Designing a minibinder against a pyosin/cloacin translocation domain

A surface that mixes aromatic and aliphatic side chains with acids, amides and arginines poses a chemical problem: a binder must cover the greasy parts without stranding polar groups away from water. The target here, a pyosin/cloacin translocation domain-containing protein from Gammaproteobacteria, presented such a surface to a 66-residue minibinder. All structures and binding effects below were model predictions, and experiments might show something different.

Target sequence: MNLRRAWTEATPLPAHEPPNYKDCIYCFPPESGLPPLYVVFNSPYPGATTIGIYSGRPYNPEKAGGAIERLDWREARITADGVELVKLHVSRFLPSDANKVMIDRLEKILQGTLQTTDIDKRFFTHEIRELERFRALGIADKILPTDRGEAWNNTHAATLEDYQLGSDATLLYTTEALEADAIQLERENP

Starting binder: MTKKEILDMFINFMGMMSDFRQEEVKRLMKKKKLKDPKKKLKFLRKRYPNNFGLFLKTFGLEDPFE

A model of the two together, with the target as the first chain:
């Protein structure tokens, strides 16, 4: 996130949107090297203490399973062991046809029958890194914590920051995966 | 818990299933021009009744409208 841009763009927000993620209590000159500080009023993410520079997501970095690193998804090598880690992490969540589409893609890539795309690399690295963060928090594999989504949100946001990614779903999911989710959502809620 | 807090938790629950569900929920509320958290939550409860029911069960919450 461009701190100067975020600070200087005064856009009126709808009354019930969370306008406070653009508010900063301490906005420092760029030359200082200090990031702005936000007070997260009416946060949609209880416990959040900052906003991800790249993702724009409120989260708590002290509860995200470790410091933000500077990782590069372009360096991904999709391996059988890595795909098993993706499957392991996905298995803690409710069934997702979008995740199934992406995992089926990864398996075809392993078989040599599908060409790897940037989306595949981002999805692969994201899921594995998020699993690493879950493990660092002491959360057992396959367990979905009963913390009302706090661990997931913190690790998810931190993982986006690790890879300098925004929160646009098209960065992690193909069009076909997104369509599969839309179909699943309609099927689940007739 | 307030209706706003429950709304935010449900949005996170949908996001845990997939990031694009979180964005689709936000897009739909914007398309419907819903502003008030209570109205947003009522709308989502009606639109995704089975996911909402599972959300409540998963987090041990009572339905805020009953």

The binder's first helix lay against target Pro44, Tyr45, Leu94 and Arg148. The following loop set Met16 among target Phe93, Leu144, Gly149 and Trp152, while helices 2 and 4 reached the target's C-terminal stretch. Each variant was made from, and compared with, the best design so far.

The first variant combined E23K and D36P. Binder Glu23, in helix 2, grazed target Ser167, and the loop residue Asp36 had no lasting contact. The prediction: a far worse binder. No reliable bound arrangement emerged, and the sparse original contacts did not explain why.

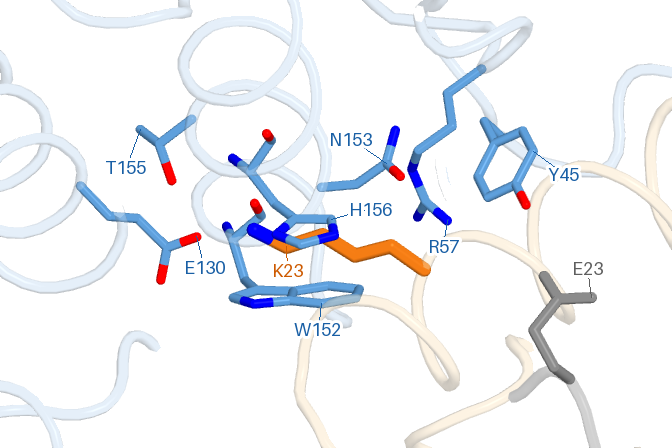
E23K overlaid on the earlier pose, with the old side chain gray, the new one orange and target residues, including Arg57, Trp152 and His156, blue. Only one of the repeated predictions is pictured each time, with dashes for its possible hydrogen bonds; only those that persist from model to model count as bonds in the text.

S18M changed a loop serine that brushed target Ser96, Tyr173 and Asp181, while F59Y changed a helix 4 ring resting on target Arg148. What the pair produced was tighter predicted binding, and both changes were kept. Met18 lay against target Ala98, Asn99 and Tyr173, and Tyr59 stayed on Arg148. The longer methionine plausibly filled space that serine left open, although neither change was tested alone.

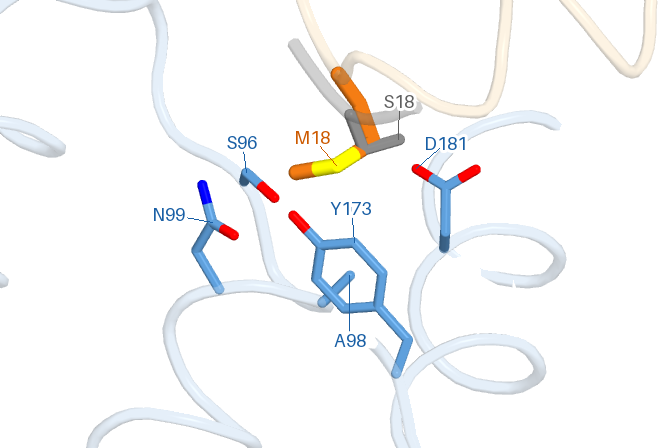
S18M with target Ser96, Ala98, Asn99, Tyr173 and Asp181.

F20Y and R21Y altered neighbours in helix 2. Phe20 sat among target Ala98, Ala169, Tyr173, Leu178 and Asp181, and Arg21 touched target Leu185 and formed salt bridges with Asp181 and Glu188. These changes were predicted to make the binder far inferior to the best design so far. It could not be placed with confidence. An added hydroxyl may have crowded the phenylalanine's niche, and tyrosine could not replace arginine's charge.

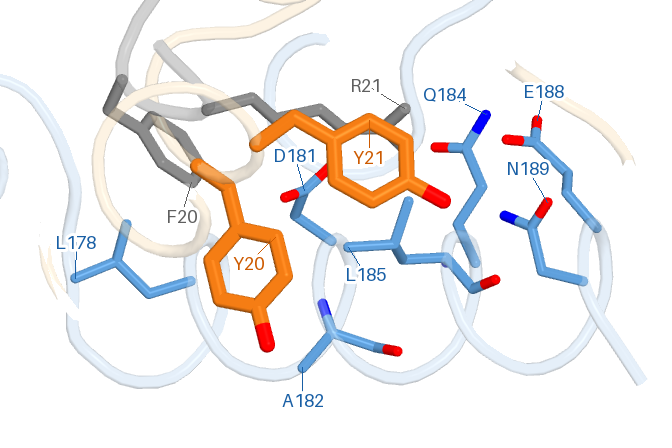
F20Y and R21Y overlaid on the earlier pose, near target Leu178, Asp181, Leu185 and Glu188.

R21P replaced the same salt-bridging arginine, and P49D replaced a proline that opened helix 4 against target Asn189. The computed result: a much worse binder, with no dependable pose. Proline has neither a positive charge nor a backbone NH, so it may have cost both the ion pairs and the shape of helix 2. Aspartate also brought negative charge toward an acidic stretch.

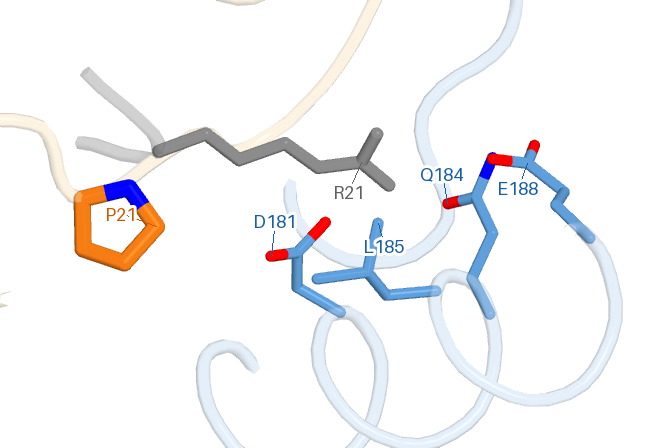
R21P overlaid on the earlier pose, beside target Asp181, Gln184, Leu185 and Glu188.

M18V and Y48T changed two loop residues, Met18 on target Ala98, Asn99 and Tyr173, and Tyr48 on target Leu185 and Asn189. What they produced in the model was far weaker binding. The complex was too uncertain to describe, but these short, beta-branched replacements may have lacked the reach of the originals.

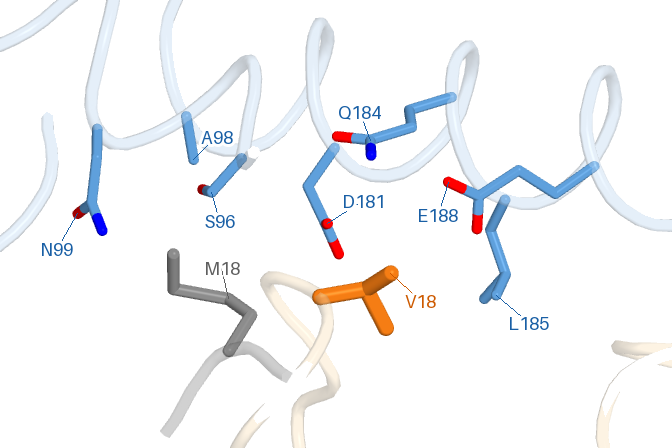
M18V overlaid on the earlier pose, with target Ser96, Ala98, Asn99 and Asp181.

In helix 1, K4T replaced a lysine touching target Asn42, and G15F a glycine that just reached target Trp152. The variant was expected to fall far below the best design so far. Phe15 did meet Trp152, but the binder shifted, Thr4 made no lasting contact, and binder Arg21 lost its salt bridge to target Glu188. Making room for the ring may have displaced the binder, though the lost lysine could also have mattered.

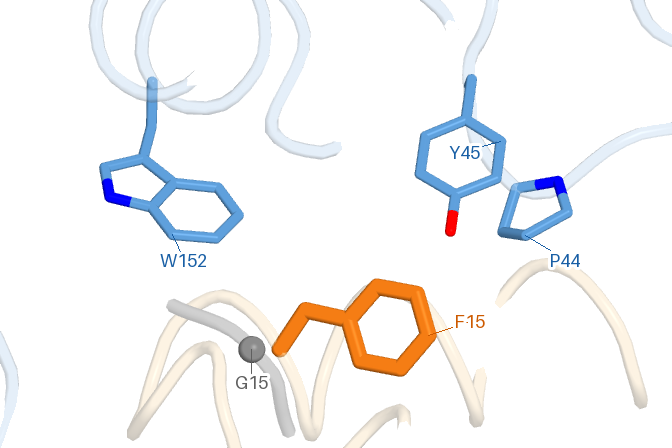
G15F with target Pro44, Tyr45 and Trp152.

N12E changed a helix 1 asparagine that hydrogen-bonded to the backbone of target Pro44 and touched Pro46. The prediction: a worse binder. Glu12 still touched Pro44, but the hydrogen bond disappeared and the pose moved. Binder Lys4, Asp8 and Met18 each lost a contact, although Asp19 gained a salt bridge to target Arg57. The likely cause was that an amide can donate a hydrogen bond to a backbone carbonyl, whereas a carboxylate cannot.

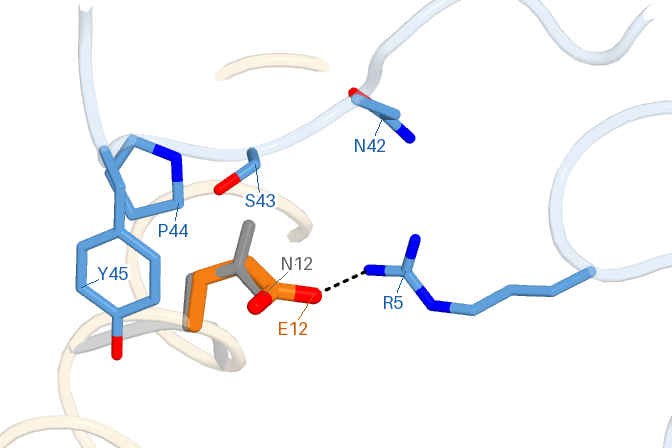
N12E with the old binder overlaid on the new pose, near target Asn42, Ser43, Pro44 and Tyr45.

N12E was then paired with M14E, which replaced a helix 1 methionine grazing target Leu185. What this produced was much weaker predicted binding, with no trustworthy placement. Because N12E alone had done less harm, Glu14 probably added to the damage, perhaps by putting a charge in nonpolar surroundings.

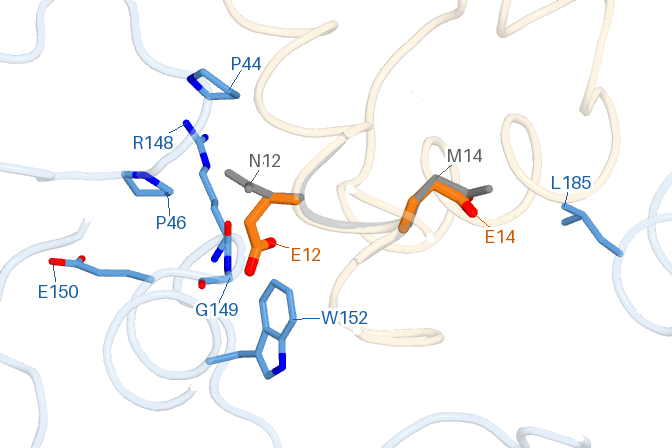
N12E and M14E overlaid on the earlier pose, with target Pro44, Pro46, Trp152 and Leu185.

Q22K came with N51E. Gln22, in helix 2, hydrogen-bonded to target Arg57 and leaned on Tyr45 and Trp152. Asn51, in helix 4, hydrogen-bonded to target Glu188 and Asn189. The modelled binder was greatly inferior to the best design so far, and its position was unresolved. Each change put a charge near a like one, lysine by Arg57 and glutamate by Glu188, so either could have been repelled.

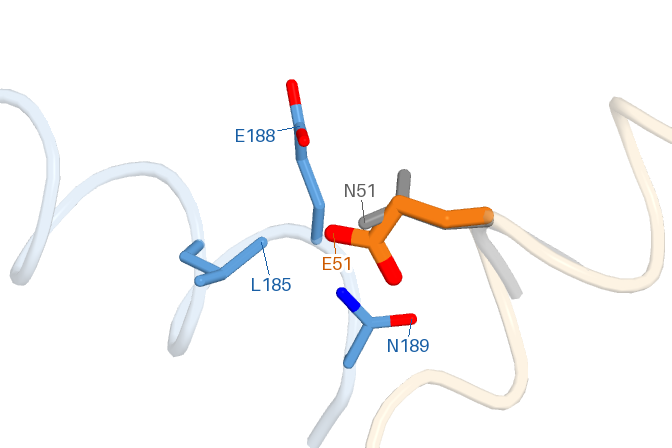
N51E overlaid on the earlier pose, beside target Leu185, Glu188 and Asn189.

E23P and R47L followed. In the best design so far, binder Glu23 paired with target Arg57 and touched Ser167, while Arg47, in helix 3, paired with target Glu186. The computed outcome: a far poorer binder. No convincing complex formed, possibly because the salt bridges were gone or because proline distorted helix 2.

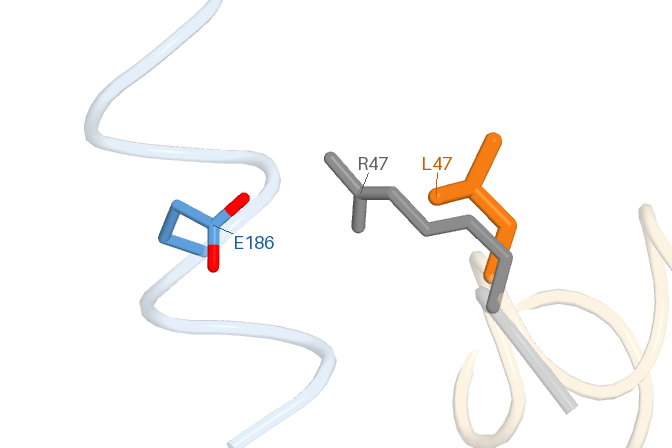
R47L overlaid on the earlier pose, with target Glu186.

M14F replaced the methionine grazing target Leu185, and D19P replaced the first residue of helix 2. Asp19 touched target Trp152 and His156, hydrogen-bonded to Tyr173 and lay near Glu127. What these changes yielded was stronger predicted binding, and both were carried forward. Pro19 kept the contacts with Trp152 and His156, while Phe14 only brushed Leu185. Proline suits the start of a helix and may have relieved repulsion from Glu127, but its contribution could not be separated from that of Phe14.

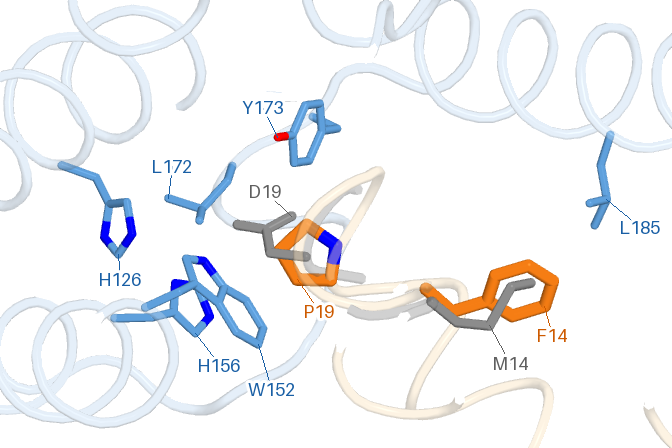
D19P and M14F with target Trp152, His156, Tyr173 and Leu185.

Q22A was combined with N51E, changing the amides that bonded to target Arg57 and to target Glu188 and Asn189, respectively. The variant was predicted to be far inferior to the best design so far and had no credible pose. Glu51 had now fared badly with two different partners, which suggested repulsion by Glu188. Both variants also removed Gln22, however, so the blame remained unassigned.

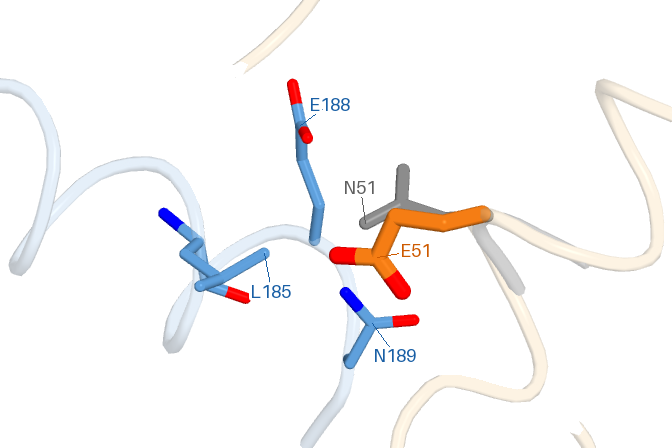
N51E placed on the earlier pose, among target Leu185, Glu188 and Asn189.

M17D changed a loop methionine that rested on target Leu94. The prediction: a far better binder, and the change was kept. Asp17 lay against target Phe93 and hydrogen-bonded to Asn99 through both side chain and backbone. Binder Met18 moved onto target Ser96, while binder Asn12 and Phe20 regained their contacts with the Pro44 backbone and Ala98. The new hydrogen bonds probably anchored the loop well enough to outweigh the nearness of target Glu127 and Glu130.

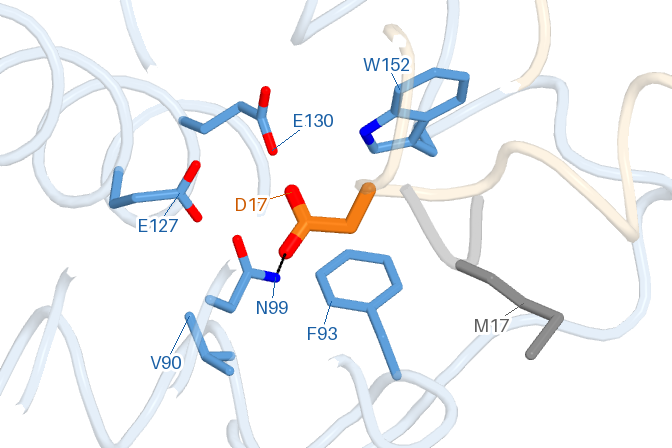
M17D with the old binder overlaid on the new pose, near target Phe93, Asn99, Glu127 and Glu130.

D17F exchanged that aspartate, with its contacts to target Phe93 and Asn99, for an aromatic ring. What it produced was far weaker modelled binding. Phe17 lay on target Leu94, the pose shifted, and binder Phe20 left target Ala98 and Asp181. Methionine and phenylalanine had both settled on Leu94, which suggested that bonding to Asn99 was worth more here than hydrophobic contact.

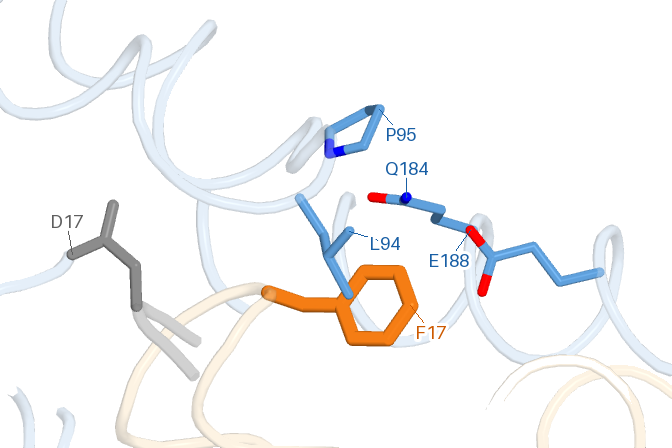
D17F with the old binder overlaid on the new pose, with target Leu94, Pro95, Gln184 and Glu188.

R21S and Y48S changed two residues lying on target Leu185. Arg21 also paired with target Asp181, and Tyr48 touched target Asn189. The changes were expected to leave the binder much inferior to the best design so far. No clear binding mode remained, probably because serines could neither cover Leu185 nor supply the salt bridge.

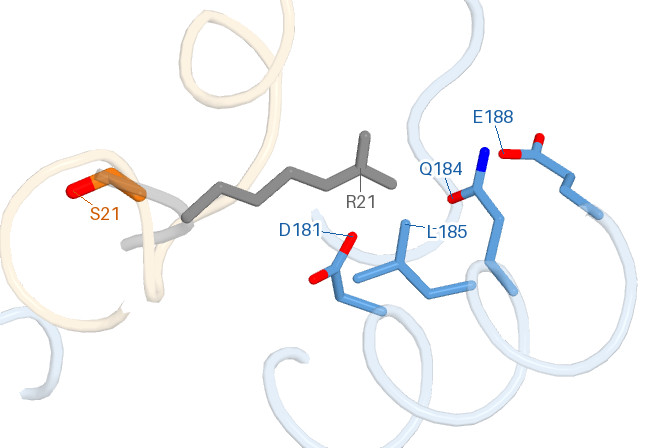
R21S overlaid on the earlier pose, beside target Asp181, Gln184, Leu185 and Glu188.

The best design overall carried M14F, M17D, S18M, D19P and F59Y. It had a confidently modelled interface and was predicted to bind far better than the starting binder.

Final sequence: MTKKEILDMFINFFGMDMPFRQEEVKRLMKKKKLKDPKKKLKFLRKRYPNNFGLFLKTYGLEDPFE

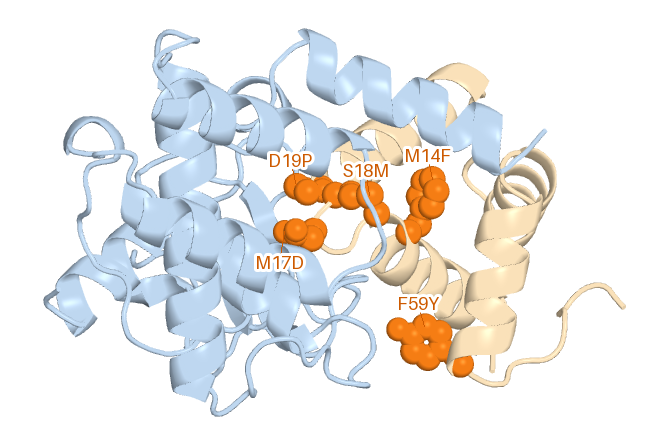
The whole final complex, with the target pale blue, the binder pale orange and side chains that differ from the start as orange spheres.

The predictions favored an interface centred on binder residues 16 to 22. The clearest preference was for aspartate at 17, bonded to target Asn99. Around it, Met16 and Phe20 occupied largely nonpolar niches, Arg21 paired with target Asp181, and Gln22 bonded to target Arg57. Methionine at 18 and proline at 19 were favored too, though only alongside Tyr59 and Phe14, respectively. On the flanks, the preferred designs kept amides at 12 and 51, for the target's Pro44 backbone and its Glu188 and Asn189, and a large ring at 48 over target Leu185.

The predictions disfavored hydrophobic side chains at binder position 17 and glutamate at 12. On the less direct evidence of paired changes, they also argued against glutamate at 14 or 51, bulk at 15, small residues at 48, and replacing Arg21, Gln22 or Glu23.